# Fitting a minibinder to an Unpaired-like protein

The target, an Unpaired-like protein from Apocrita (possibly a single domain): MLIKKHYDWLPSSIPKELGETLNQEYLQTLDLDEELVKTYEFMQLYAMGLEQMVWDQEILGIKFATDFKECEFKLRSVLCEIQNAIMERGIMPRPNVNRDRMPPEYRADDLRRDTTCRITRDWVIFRDYMNGLEYVKEVFAYLRSRYIQSNQI

The starting minibinder, 69 residues long: MINEDGVVVKRLENKVELIIDKQKGLFKALEKDHNNSNSDDNDDDKKKKKKPRKKDDEEDDDDDLEFIR

Structure prediction before any mutation:
Amino acid sequence: MLIKKHYDWLPSSIPKELGETLNQEYLQTLDLDEELVKTYEFMQLYAMGLEQMVWDQEILGIKFATDFKECEFKLRSVLCEIQNAIMERGIMPRPNVNRDRMPPEYRADDLRRDTTCRITRDWVIFRDYMNGLEYVKEVFAYLRSRYIQSNQI
Amino acid sequence: MINEDGVVVKRLENKVELIIDKQKGLFKALEKDHNNSNSDDNDDDKKKKKKPRKKDDEEDDDDDLEFIR
Repeated sequence: MLIKKHYDWLPSSIPKELGETLNQEYLQTLDLDEELVKTYEFMQLYAMGLEQMVWDQEILGIKFATDFKECEFKLRSVLCEIQNAIMERGIMPRPNVNRDRMPPEYRADDLRRDTTCRITRDWVIFRDYMNGLEYVKEVFAYLRSRYIQSNQI
Repeated sequence: MINEDGVVVKRLENKVELIIDKQKGLFKALEKDHNNSNSDDNDDDKKKKKKPRKKDDEEDDDDDLEFIR
């Protein structure tokens, strides 16, 4: 029923669809420091997508501008928490995501004014962003549980 | 020692959980708009001058030619 649409410039490293849980065998392979760095990187891409969505809504004066702005603010607060965790653990982050990662055609005025294409782009970005939030929640819950178990011996 | 790593991870986990819960309604609204937009393709065709009057499709070039000839 749903269209399986994906953009190459959005993250593709989450091995599940929205609403699904992660495979336990996959979770057992994860490292806390690697996941902090990885999730910081891909959440920057979603923040870039949300930023464009806010901008387009404001330019067009349409109904989701405030809602998307609130989502972008909350995502940037998640980014701050991940960055703080990276700094507190003394690990080297990957380079910040380049703003050129979103191709110009996805930011252009003609896409913004094509209502069907804009709505599809925004739905894809938001779906993948929500999946990314689910990934972060599930991964870090698992890693916390594993750390507690290994230290309670 | 355990608390430092556990506190960082727990704080992140709690924040993300709250955000997910708050944003579910907005996602449903986007999904409704997406589904409606995909079902409109025939209606959009109806609004294109289907007489093909001059049929100025996307090309502005000259839909008038068909009526003149």

The site is mostly helical, and the binder lays its first helix along it. That helix begins near the target's R89, R144 and Y147, crosses a nonpolar stretch around V78, I82 and F140, and reaches an aromatic patch of F64, F68, W123 and F126. All structures and binding effects here are model predictions, not experimental findings.

Each design adds binder mutations to the best sequence so far, the incumbent, and is compared with it.

## Along the binding helix

What does L26I do? Predicted binding stays about the same. The binder's leucine rests against the target's F64, D67, F68 and F126, and isoleucine trades F64 for C71. Both nonpolar shapes seem to suit this aromatic surface, and the starting sequence remains the incumbent.

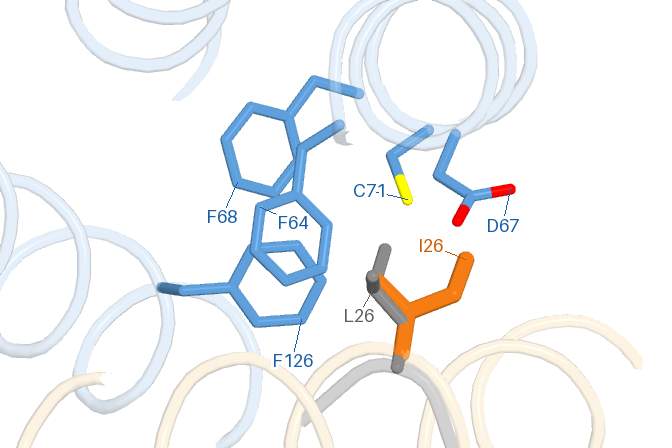
L26I beside the target's F64, D67, F68, C71 and F126, with the old side chain gray, the new one orange and target residues blue. These views use one predicted model apiece and draw its polar contacts as dashes; a bond that most other predictions lack is treated as absent in the text.

How does V8M fare? It is predicted to strengthen binding and becomes the incumbent. Valine touches the target's A85, while methionine also reaches R89. Its longer, flexible side chain plausibly covers more surface by lying along the arginine.

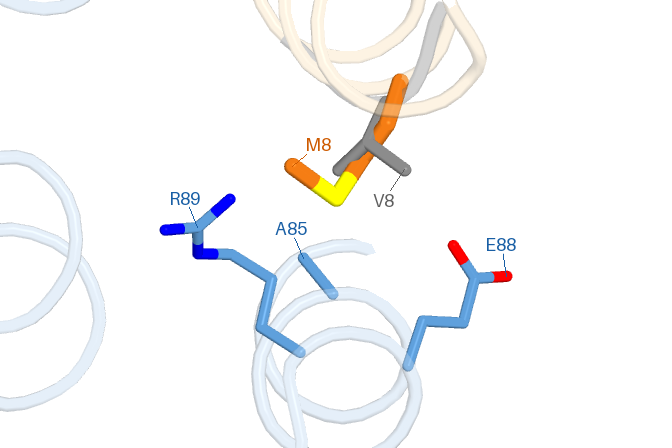
V8M with the target's A85, E88 and R89.

What about V7P with L12F? The pair scores level with the incumbent and is set aside. The binder shifts, and position 7, previously without a steady partner, meets the target's L36, I82, A85 and F140. Phenylalanine at 12 keeps the target's V136 but exchanges I82 and F140 for V78 and E81. The binder's D5 also loses its salt bridge to the target's R89, so gains and losses may cancel.

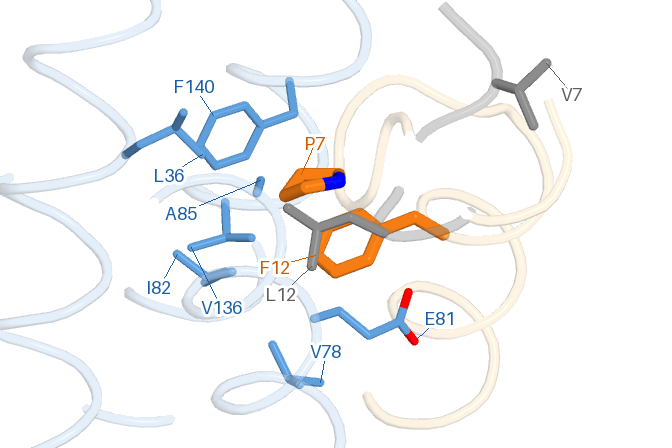
V7P and L12F among the target's L36, V78, I82, A85, V136 and F140.

Does E13L change anything? Predicted binding is essentially unchanged, so glutamate stays. It touches the target's A141, and leucine adds K137 and F140. The contacts do not explain why this wider coverage brings no benefit.

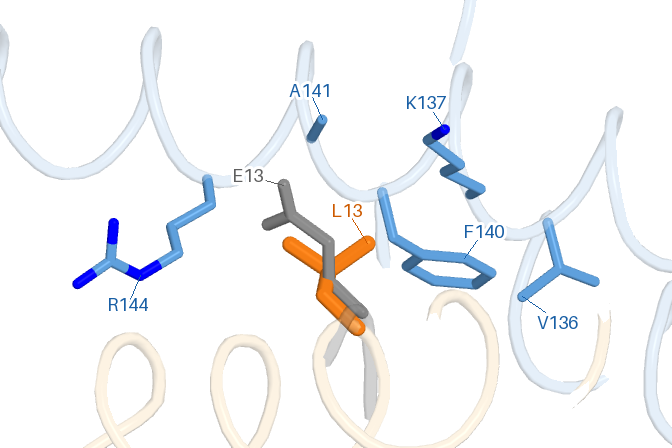
E13L near the target's K137, F140, A141 and R144.

What happens with G6A and L30I together? This design is a better predicted binder, and both mutations join V8M in the incumbent. Glycine at 6 only grazes the target's R144, whereas alanine makes a backbone hydrogen bond to it and leans on Y147. Isoleucine at 30 keeps leucine's contacts with the target's F68, W123 and F126 but gives up F64.

The pose moves too, bringing the binder's M1 against the target's L32, L143 and Y147. Alanine favors a helix more than glycine does and may steady this end, though neither mutation can be credited alone.

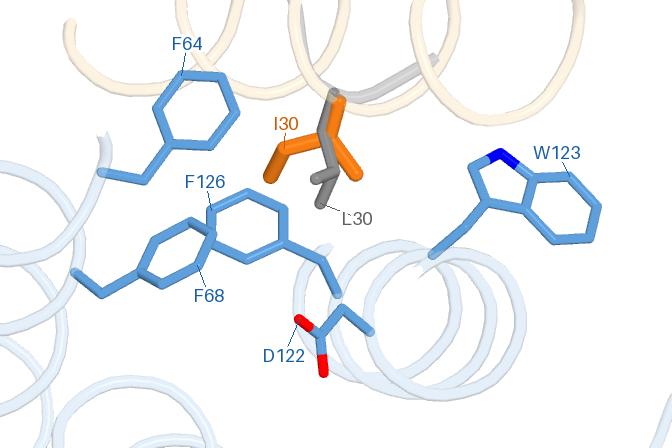
L30I against the target's F64, F68, W123 and F126.

Where do N3E and V16I lead? Predicted binding holds steady, and neither is kept. Position 3 retains its backbone hydrogen bond to the target's Y147 but loses the side-chain one. Isoleucine at 16 adds the target's V136 to valine's V78, L133 and K137. In the shifted pose, however, the binder's L12 lets go of the target's I82 and V136, so the packing seems merely redistributed.

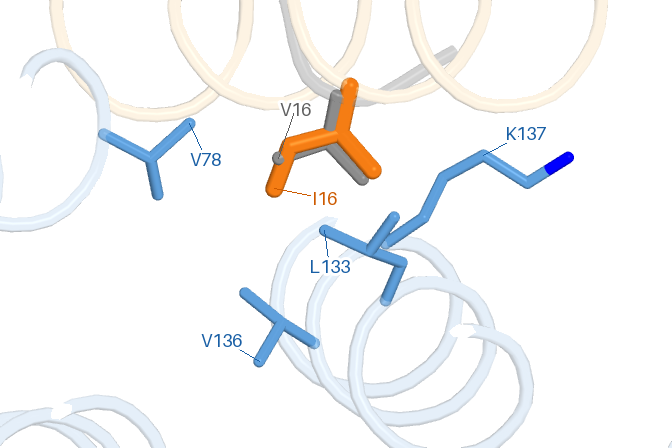
V16I with the target's V78, L133, V136 and K137.

## Around the aromatic patch

How do K24Y and I30Q compare? They are predicted to weaken binding and are dropped. Position 24 only brushes the target's M130, as either lysine or tyrosine. Glutamine at 30 keeps the target's F68 but loses W123 and F126. As the pose shifts, the binder's Q23 also leaves the target's F126, and its F27 leaves W123.

A polar amide probably suits these rings less well than leucine or isoleucine does, although a contribution from K24Y cannot be excluded.

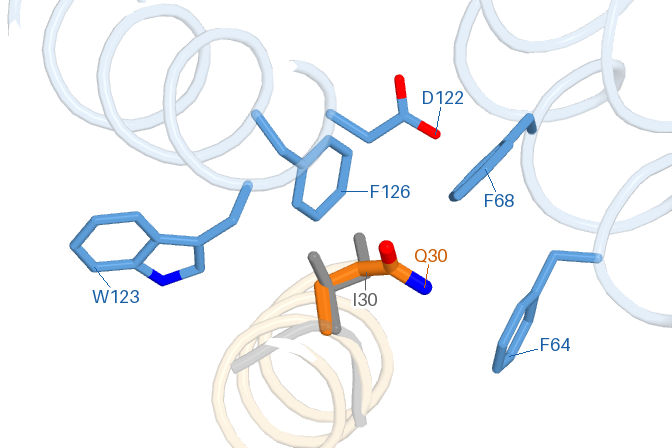
I30Q beside the target's F64, F68, W123 and F126.

And N38D, farther along the helix? It scores about the same, leaving the incumbent in place. Asparagine skims the target's T116 and T120, and aspartate has no lasting contact in the shifted pose. There was apparently little to lose at this edge.

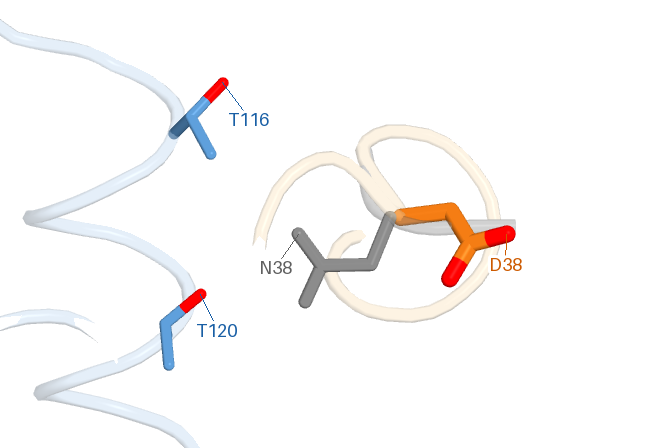
N38D near the target's T116 and T120.

## The helix tip and the tail

What comes of N3L with E59K? Predicted binding is comparable, and neither is adopted. The pose shifts, and leucine at 3, like glutamate earlier, keeps only the backbone hydrogen bond to the target's Y147. Asparagine's side-chain bond therefore looks dispensable. Position 59, in the binder's third helix, has no stable partner with either charge.

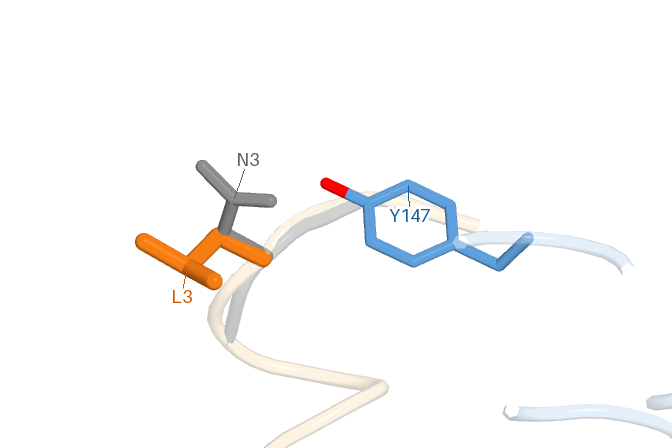
N3L next to the target's Y147.

Do D63E and F67R make a difference? The design scores on a par with the incumbent, which stands. Both mutations lie in the binder's tail. The pose changes, but glutamate at 63 only grazes the target's F73, where aspartate had no steady contact. Neither residue at 67 settles against the target.

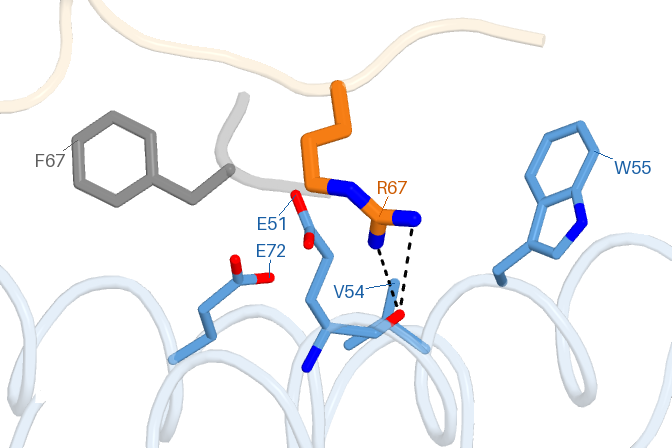
F67R with the target's E51, V54, W55 and E72, the old binder overlaid on the new pose.

What about I2M with E66D? Predicted binding again hardly moves, and both are left behind. Despite a shift in pose, position 2 only brushes the target's Y147 before and after, and position 66 stays unengaged. These are conservative swaps at loop positions that seem to contribute little.

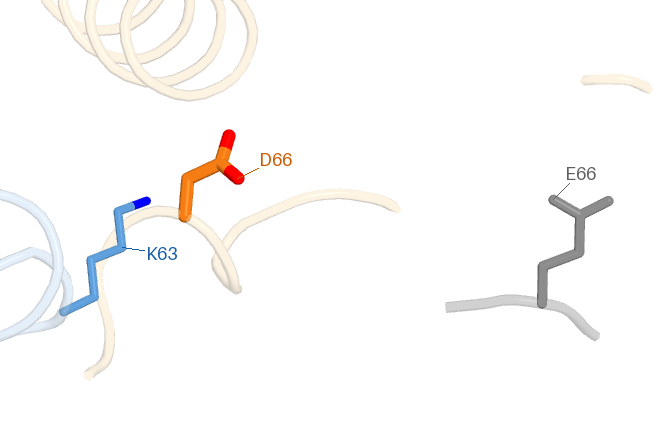
E66D and the target's K63, with the old binder overlaid on the new pose.

## Both ends of the helix

What is the effect of E13K with F27P? Predicted binding is far weaker, and the incumbent stays. Lysine at 13 keeps the target's A141 and adds K137, bringing like charges together. Phenylalanine at 27 lies against the target's L18, W123, F126 and R127, but proline retains only F126. The binder shifts, and its H34 leaves the target's T120.

Proline removes a broad ring and lacks the backbone NH needed in mid-helix, which makes it the likelier cause. The charge reversal at 13 may also contribute, since the two are not tested separately.

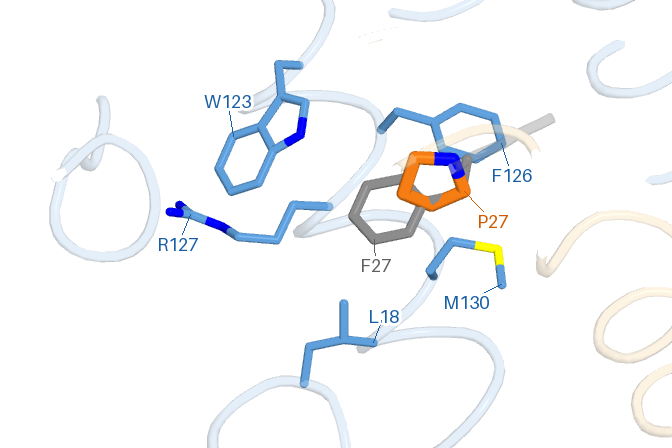
F27P among the target's L18, W123, F126, R127 and M130.

How do M1K and A6S fare? The result is a poorer predicted binder and is discarded. Methionine at 1 nestles against the target's L32, L143 and Y147, while lysine finds no steady partner in the shifted pose. Serine at 6 keeps the backbone hydrogen bond to the target's R144 and adds a side-chain one, but loses alanine's contact with Y147.

The extra hydrogen bond does not seem to repay the lost nonpolar packing, though the cost cannot be divided between the mutations.

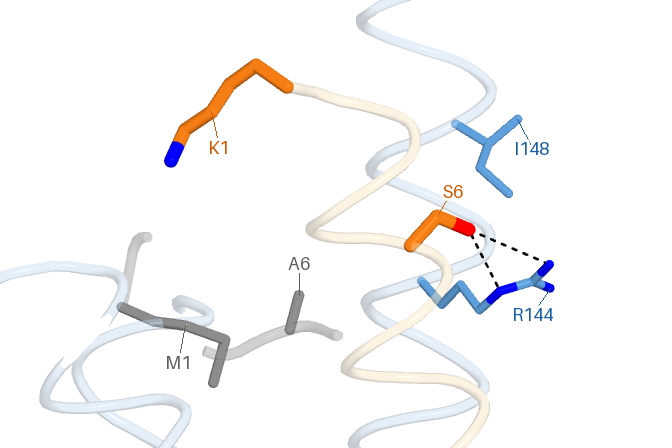
M1K and A6S with the target's R144 and I148, the old binder overlaid on the new pose.

## In and around the binding helix

What does F67L do? Predicted binding is much the same, so phenylalanine remains. The pose shifts, but neither side chain holds on to the target. Together with the earlier arginine, this suggests the position is tolerant.

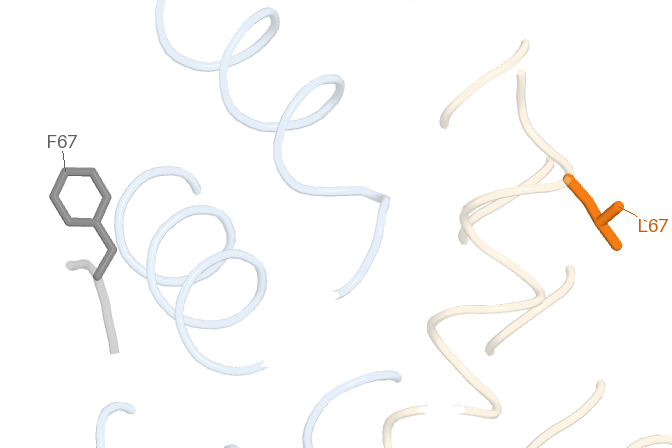
F67L, with the old binder overlaid on the new pose and no target residue close enough to draw.

Does E13L behave differently now that A6 and I30 are present? It again scores level with the incumbent and is not kept. Leucine once more adds the target's K137 and F140 to glutamate's A141. On two backgrounds, then, extra contact here fails to improve predicted binding.

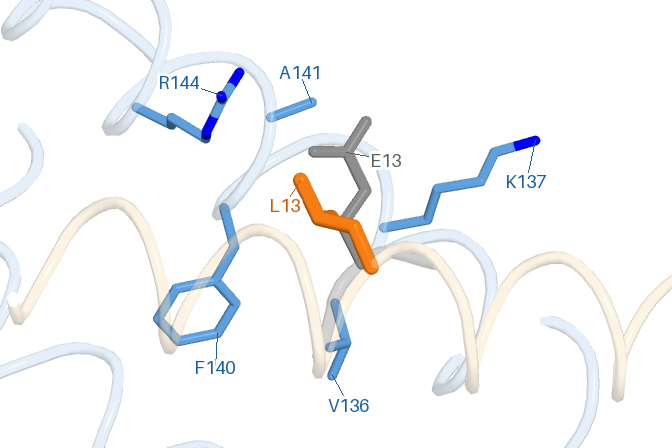
E13L beside the target's K137, F140, A141 and R144.

And P52F? Predicted binding shows no real change, and proline stays. Neither residue at this position in the binder's third helix engages the target steadily. The pose shifts and the binder's H34 gains a hydrogen bond to the target's T120, with no evident benefit.

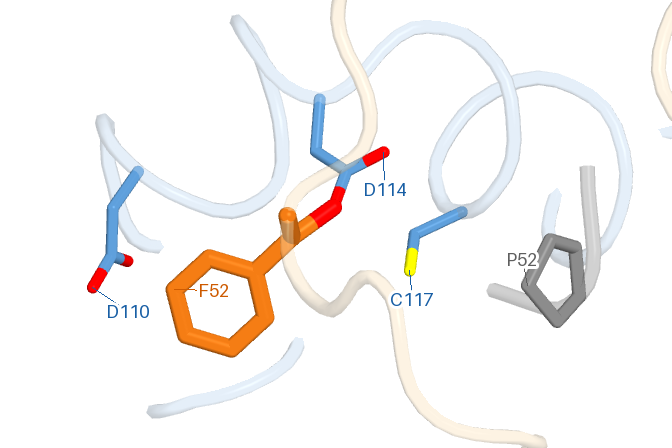
P52F with the target's D110, D114 and C117, the old binder overlaid on the new pose.

## What this target wants

The best design carries G6A, V8M and L30I: MINEDAVMVKRLENKVELIIDKQKGLFKAIEKDHNNSNSDDNDDDKKKKKKPRKKDDEEDDDDDLEFIR

It is a far better predicted binder than the starting sequence, and its interface is modelled with confidence.

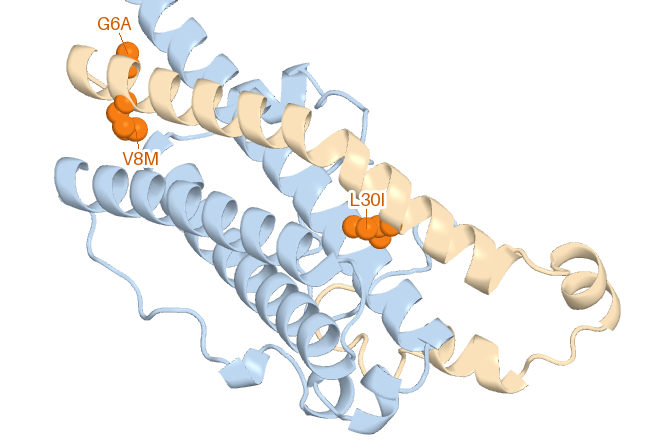
The final complex, with the target pale blue, the binder pale orange and side chains that differ from the start as orange spheres.

The predictions favor one long helix with nonpolar contacts at both ends. Near its beginning, the binder's M1 and small A6 cover the target's L32, L143 and Y147 between them. Methionine is preferred to valine at 8, beside the target's A85, the one gain traced to a single mutation. At the aromatic patch, the favored set is leucine or isoleucine at 26, phenylalanine at 27 and an aliphatic residue such as isoleucine at 30.

Between these ends, the binder's V9, L12, V16 and I20 form a nonpolar stripe, though larger residues tried at 12 and 16 bring no predicted gain. The binder's D5, R11, K15 and D33 form salt bridges, and its Q23 hydrogen-bonds to the target's Y129. None of these polar residues is tested by mutation.

The predictions argue against proline at 27, glutamine at 30, and lysine at 1 combined with serine at 6, with the caveat that each comes from a double mutant. Leucine at 13 and the changes tried from position 38 onward leave predicted binding about where it was.